The target is a HAD hydrolase-like protein from Bacteroidales. The site on it combines an open strand edge, an acidic patch and a largely hydrophobic helix face.

Target sequence: MFRQRGLSPADVVYIGDETRDVEACKKTGIPMIAVTWGMNNKTILASMKPEGIADSPDDLPGLISRIVSV

Starting binder, a 92-residue minibinder: SNYLIPIFGYELLSEEEKREFERLRAALEALLKSSPRIKMIIVKLPLGGLVAQMPAGSDEERRRRILRAKIELAKKAGREEAVEILEALLSQ

Predicted starting complex, target first:
């Protein structure tokens, strides 16, 4: 569980590069943005259906903004 | 508004990568300051850094950077057997 005191999964965004990150975030309800320039490639990460996929660090603010507007 | 941006792997970045990440950090802080819902962004930086986005016939350079970063993490964690295996992979 990734919750800190006073936070719920909906208050958190996780940014990571492995399918294990996507799996853990799905189990806890934390929205996750997968980055494709790390350990796992884009095809594998996309198959896990994370909340967002970033091909560049410059993509991250826009993806996070989309998540918070839901 | 209380917010947090824990960053894992920052100390493994090159100085150029740190500068690029600091621009990202500033943008994320601005977004969090204006956001009513998100209280925390957890960042697990990939080994090999932010500048590794360039498509390169340099997959070997990326592989070596990732291996070197993993070696440093293993050394810091006192995992001597892992260091030995990773160093062998780097020498190939």
């Amino acid at each position: 569980m990734f919750r800190q005191r006073g936070l719920s999964p909906a208050d958190v965004v996780y940014i990571g590069d492995e399918t294990r990150d996507v799996e853990a975030c799905k189990k806890t309800g934390i929205p996750m943005i997968a980055v494709t320039w790390g350990m796992n490639n884009k095809t594998i990460l996309a198959s896990m259906k994370p909340e967002g996929i970033a091909d560049s660090p410059d993509d991250l603010p826009g993806l996070i903004s989309r998540i918070v507007s839901v | 508004s209380n917010y947090l941006i824990p960053i894992f792997g920052y100390e493994l970045l090159s100085e150029e990568e740190k500068r690029e990440f600091e621009r990202l950090r500033a943008a994320l802080e601005a977004l969090l300051k204006s956001s009513p819902r998100i209280k925390m962004i957890i960042v697990k930086l990939p080994l090999g850094g932010l500048v590794a986005q360039m498509p390169a016939g340099s997959d070997e350079e990326r592989r070596r950077r990732i291996l070197r970063a993993k070696i440093e993490l293993a050394k810091k964690a006192g995992r001597e057997e892992a260091v030995e295996i990773l160093e062998a992979l780097l020498s190939q």

Nothing here is measured in a lab: every structure and every outcome is computed.

At the start, the binder's first strand pairs with the target's strand at V13 and I15, ending near the acidic D17, E18 and D21. The binder's first helix lies against target L60, P61 and I64. Edits always refer to the binder, and each trial is made on the running best, initially the starting design.

## Trial 1

Problem: Is the K44H, K70W variant predicted to bind the target less well than the running best?

Solution: Yes, less well, and it cannot be placed with confidence. K44, on the binder's first strand, forms salt bridges with target D17, E18 and D21. Histidine is shorter and mostly neutral, so it probably cannot keep them. K70, in the second helix, has no lasting contact here, but tryptophan's bulk may also matter.

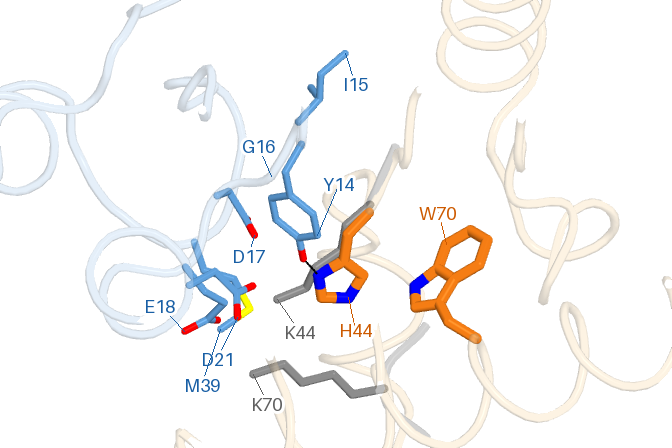
K44H and K70W with target D17, E18 and D21; old side chains are gray, new ones orange and target residues blue. These views use one predicted model apiece and draw its polar contacts as dashes; the discussion ignores those that don't recur across predictions.

## Trial 2

Problem: Is the L24F, A27L, I38A, I42M variant expected to bind less or more avidly than the running best?

Solution: Less avidly, with no reliable pose. In the binder's first helix, L24 rests on target L60 and A27 grazes P61. Loop residue I38 touches target D11, V13 and V68, and strand residue I42 meets V12 and Y14. Alanine may leave a gap, or the other replacements may fit poorly; the four cannot be separated.

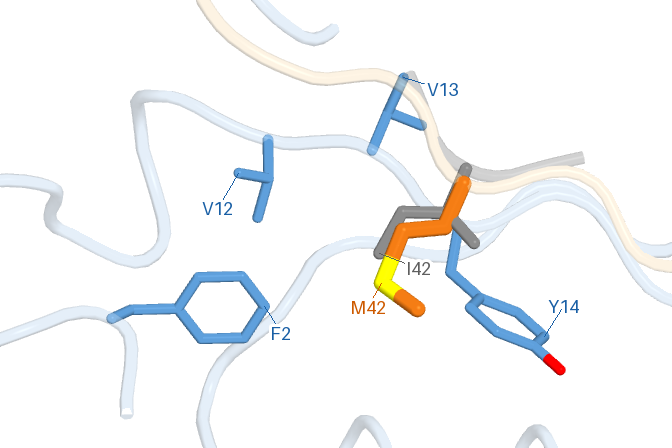
I42M with target F2, V12, V13 and Y14.

## Trial 3

Problem: Can R23E, A27R, L31V and I38L together be regarded as beneficial for predicted engagement of the target?

Solution: Yes, they are beneficial, and all four enter the running best. Binder position 27 goes from grazing target P61 to a salt bridge with D58, a plausible source of the gain, though untested alone. V31 keeps leucine's contacts with target P61 and I64. L38 trades target D11 for the nonpolar V12 while keeping V13 and V68. Binder position 23 makes no regular contact either way.

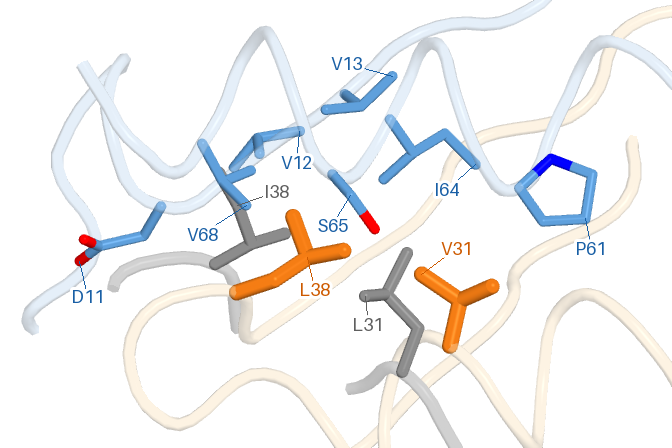
I38L and L31V with target V12, V13, P61, I64 and V68.

## Trial 4

Problem: Evaluate the effect of R37Y and I41M on the computed affinity for the target.

Solution: Predicted affinity drops steeply, and the pose becomes uncertain. Binder loop residue R37 hydrogen-bonds to the backbone of target A10, I67 and V68, where a rigid ring may fit badly. I41 sits on target I15. Its branched side chain favors a strand, so flexible methionine may loosen the pairing.

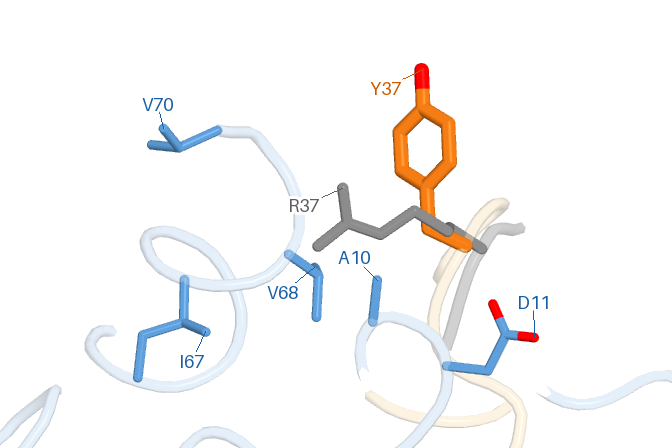
R37Y with target A10, D11, I67 and V68.

## Trial 5

Problem: What do M40F and M54Y do to predicted binding?

Solution: They weaken it greatly, leaving no dependable placement. Binder M40 pairs its backbone with target D11 and V13 while its side chain meets L7 and V12. Binder M54, in a loop, leans on target W37. Methionine bends to fit its surroundings, and either aromatic replacement may be too stiff and wide.

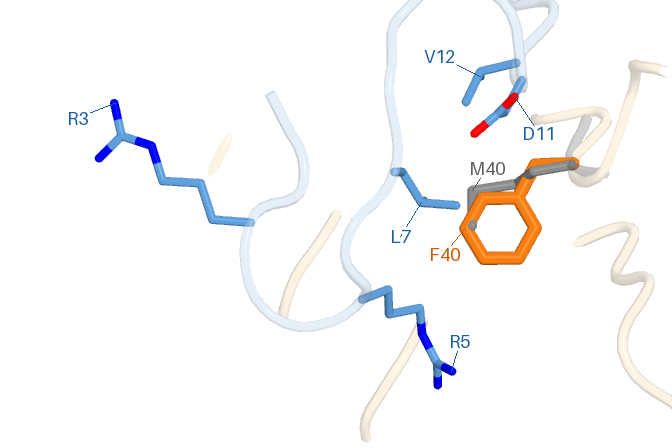
M40F with target L7, D11 and V12.

## Trial 6

Problem: Does the I42L, K44R variant bind less well than the running best in the prediction?

Solution: Yes, less well. Binder L42 keeps isoleucine's contacts and adds target F2. R44 retains the backbone bond to target I15 but loses lysine's contact with Y14 and its salt bridges to E18 and D21. Positive charge alone seems insufficient here, although leucine may share the cost.

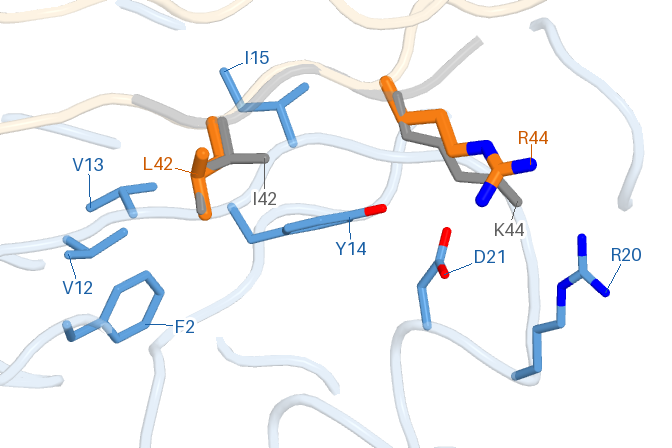
K44R and I42L with target F2, Y14, I15, R20 and D21.

## Trial 7

Problem: Is the R62Y, I66M variant modelled as binding less or more avidly than the running best?

Solution: Less avidly. In the binder's second helix, R62 hydrogen-bonds to the backbone of target T36 and G38 and touches N41, while I66 lies against G38 and M39. Neither replacement holds a contact, and the pose shifts. Tyrosine lacks arginine's multiple hydrogen-bond donors, which may contribute.

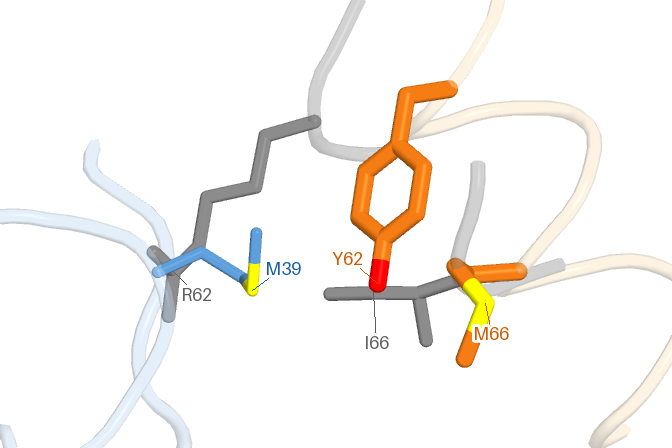
R62Y and I66M with target M39, the old binder laid onto the new pose.

## Trial 8

Problem: Are I42V and Q92N beneficial for modelled engagement of the target?

Solution: No, they are detrimental. Binder V42 preserves the strand pairing and the contact with target Y14 but, one carbon smaller, no longer reaches V12. The binder's terminal residue 92 has no consistent contact before or after, so the lost packing is the likelier cause.

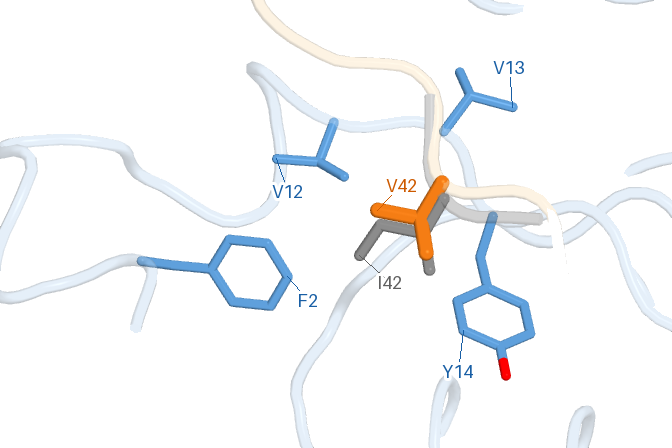
I42V with target V12, V13 and Y14.

## Trial 9

Problem: Evaluate the effect of L38M and R63V on predicted affinity.

Solution: It decreases sharply, and no trustworthy pose emerges. Binder L38 nestles among target V12, V13 and V68, where unbranched methionine may fit less snugly. Binder R63 reaches target M39 from the second helix; valine is much shorter and less suited to helices. Either edit could be responsible.

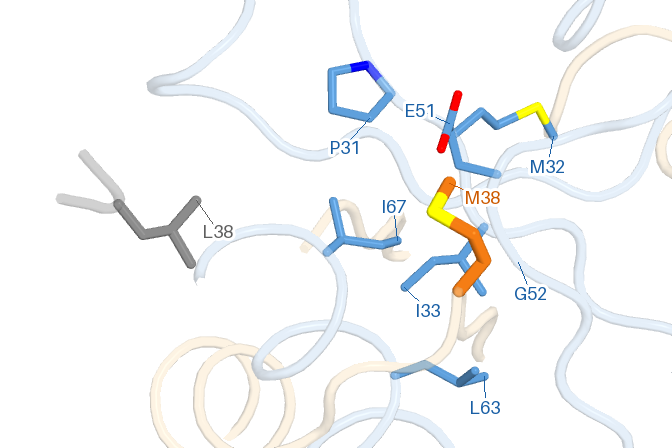
L38M with target I33, L63 and I67, the variant laid onto the earlier design's pose.

## Trial 10

Problem: What are P46Y and G57S expected to do to binding?

Solution: They weaken predicted binding. P46, just past the binder's first strand, touches target D17; tyrosine meets M39 instead, and the pose moves. Binder G57 brushes target N41, a contact serine does not keep. Proline and glycine both shape loops, so altered backbone geometry may be the cause.

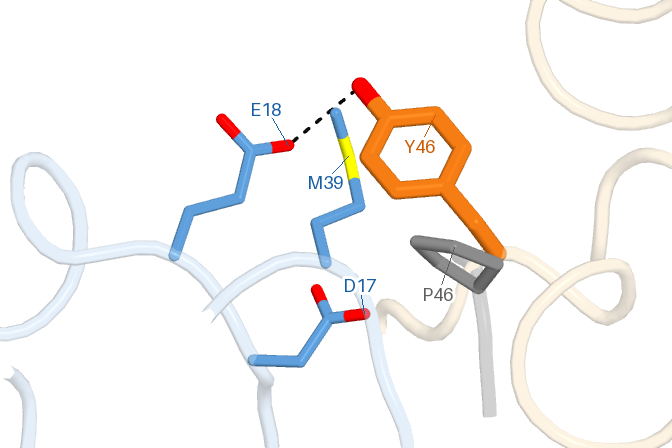
P46Y with target D17, E18 and M39.

## Trial 11

Problem: Is the R27Y, L28V, D59M, R62H variant computed to bind less well than the running best?

Solution: Yes, far less well, and its position is unresolved. Tyrosine cannot make binder R27's salt bridge to target D58, and valine shortens L28, which touches target I15. Methionine cannot reproduce binder D59's hydrogen bonds to target N41, and histidine may fall short of R62's backbone partners, target T36 and G38. The losses may add up.

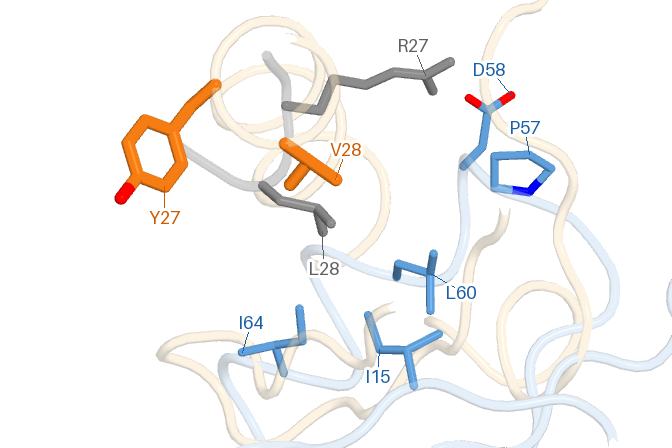
R27Y and L28V with target I15, D58 and L60, the variant laid onto the earlier design's pose.

## Trial 12

Problem: Is the L24Y, K39Q, L45V, P46G variant predicted to bind less or more avidly than the running best?

Solution: Much less avidly, with no convincing pose. Binder L24 touches target P57 and L60, K39 lies along target L7 and the acidic D11, and P46 meets target D17. Binder L45 has no stable contact. Removing charge at 39 or rigidity at 46 could hurt, but no single edit can be blamed.

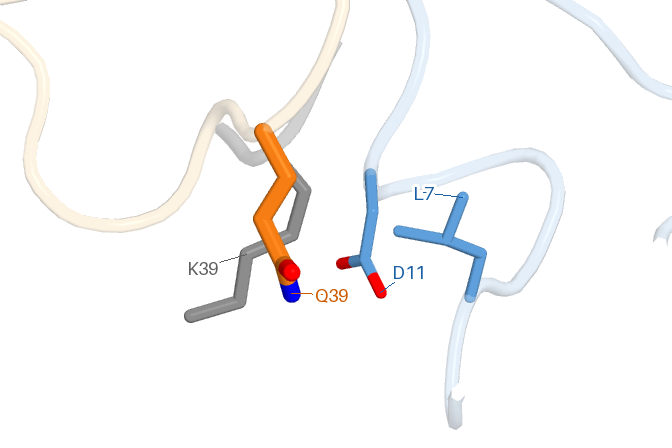
K39Q with target L7 and D11.

## Trial 13

Problem: Can L45H and G48V be regarded as beneficial for predicted engagement?

Solution: No, they are detrimental. G48, on the binder's second strand, only skims target W37. Valine adds contacts with target D17 and V35 and a backbone hydrogen bond to W37, but binder P46 loses D17. Binder position 45 still holds no contact. The added contacts may come at the price of a strained turn.

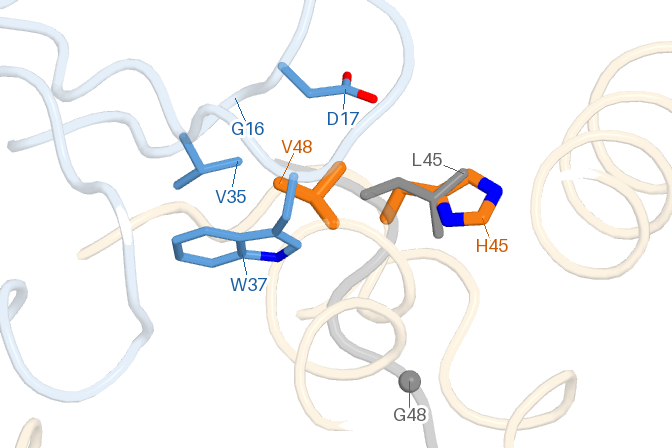
G48V and L45H with target D17, V35 and W37, the old binder laid onto the new pose.

## Trial 14

Problem: Evaluate the effect of Q53L and L73A on modelled affinity.

Solution: Predicted affinity rises greatly, and both edits join the running best. Neither binder position, in the second strand and second helix respectively, has a persistent target contact before or after. Yet the pose shifts: binder R27 gains target P57, and L28 takes over target L60 from L24. Other contacts are lost, and binder R79 approaches the like-charged target R20. The contacts do not explain the gain; repacking within the binder is one possibility.

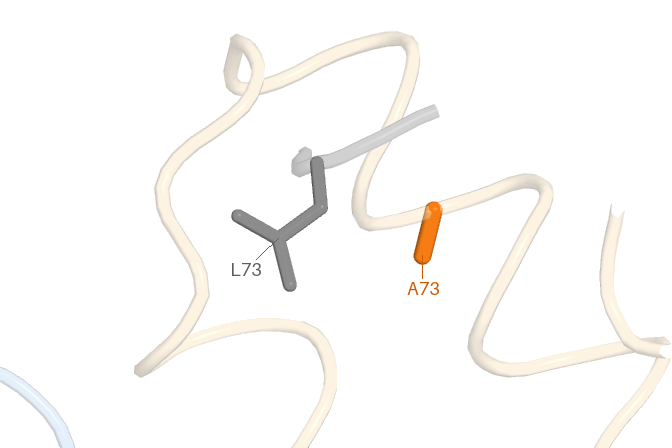
L73A, the old binder laid onto the new pose, with no target residue near enough to draw.

## Trial 15

Problem: What do L24Y and R37N do to computed binding?

Solution: They strengthen it, and both are carried forward. Binder L24 by now only grazes target P57 and L60. Tyrosine, with its ring and hydroxyl, rests on L60 and W37 and hydrogen-bonds to W37. Binder N37 gives up arginine's salt bridge to target D11, but binder K39 forms one as the pose shifts. Binder L38 loses target V12 and V13, and K44 its bridge to D21. L24Y also appears in trial 12, so its value probably depends on the accompanying residues.

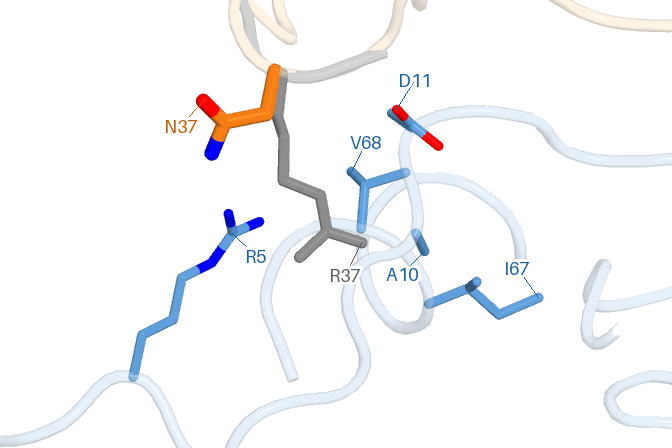
R37N with target A10, D11 and V68.

## Trial 16

Problem: Is the L38Y, K70E variant expected to bind less well than the running best?

Solution: Yes, much less well, and it has no well-defined pose. Binder K70 now bridges to target D11 and touches V12, so glutamate would likely turn attraction into repulsion. Tyrosine may also be too large where binder L38 meets target V68.

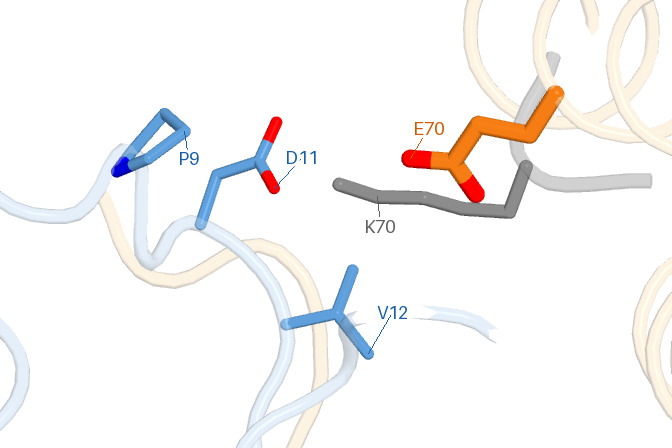
K70E with target P9, D11 and V12, the variant laid onto the earlier design's pose.

## Trial 17

Problem: Does the F8P, N37R variant bind less or more avidly than the running best, as modelled?

Solution: Far less avidly. Binder N37 lightly touches target A10, D11 and V68; the restored arginine only brushes D11. Binder K39 and K70 both lose their salt bridges to target D11, which a few new packing contacts apparently cannot offset. Arginine may disturb the lysines, or proline at binder loop position 8, which has no sustained target contact, may distort the fold.

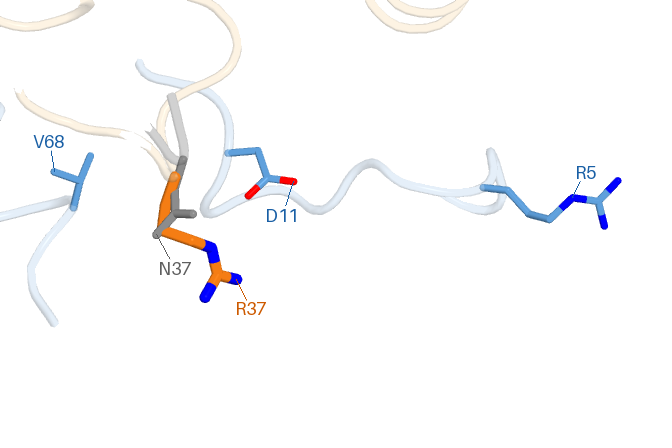
N37R with target R5, D11 and V68.

## Trial 18

Problem: Are E23I, I42V, I66T and R79Y beneficial for computed engagement of the target?

Solution: No, they are detrimental, and the pose shifts. Binder I23 sits more firmly on target P57, but V42 again loses target V12, and T66 drops isoleucine's faint contact with it. Binder loop residue 79 exchanges packing and a hydrogen bond to the backbone of target K27 for contact with R20. Binder A82 loses target K27 too. These losses plausibly outweigh the new packing.

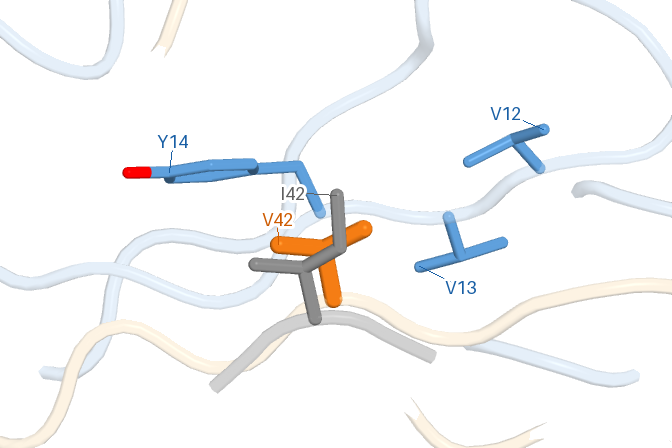
I42V with target V12, V13 and Y14.

## What the target wants

The overall best comes from trial 15. It carries R23E, L24Y, A27R, L31V, R37N, I38L, Q53L and L73A, and is predicted to bind far better than the start, with a confidently modelled interface.

Final sequence: SNYLIPIFGYELLSEEEKREFEEYRARLEAVLKSSPNLKMIIVKLPLGGLVALMPAGSDEERRRRILRAKIEAAKKAGREEAVEILEALLSQ

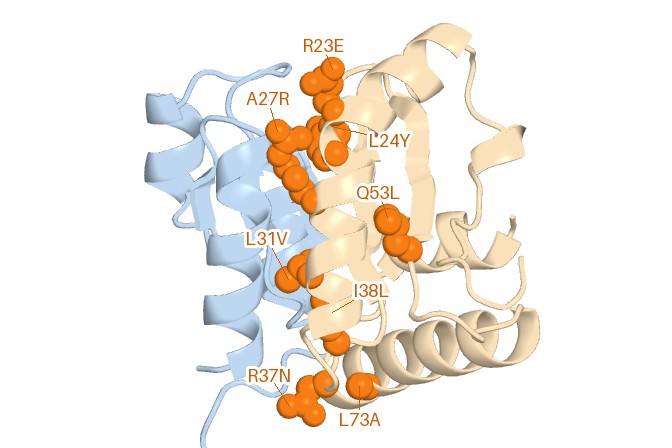
The final complex, with the target pale blue, the binder pale orange and side chains that differ from the start as orange spheres.

Because edits come in groups, preferences at single positions remain inferences. The predictions favor a binder whose residues 39 to 44 pair backbones with target D11, V13 and I15. Its M40, I41 and I42 supply nonpolar side chains to cover target V12, I15 and Y14, followed by a proline at 46 beside target D17.

Around this strand, they favor positive charges facing the target's acids: binder K39 and K70 at D11, K44 at E18, and R27 at D58. On the binder's first helix, Y24 offers a ring and a hydrogen bond to target W37, while aliphatic L28 and V31 cover target L60, P61 and I64. Binder L38 meets target V68, and R79, A82, I85 and L86 extend the interface over target K27, Y14 and I30. Leucine at binder position 53 and alanine at 73 are favored as a pair, despite holding no target contact.

The predictions disfavor variants that replace binder I42 or K44, even conservatively, put aromatic rings at 37, 38 or 40, exchange the proline at 46, or place an acid opposite target D11.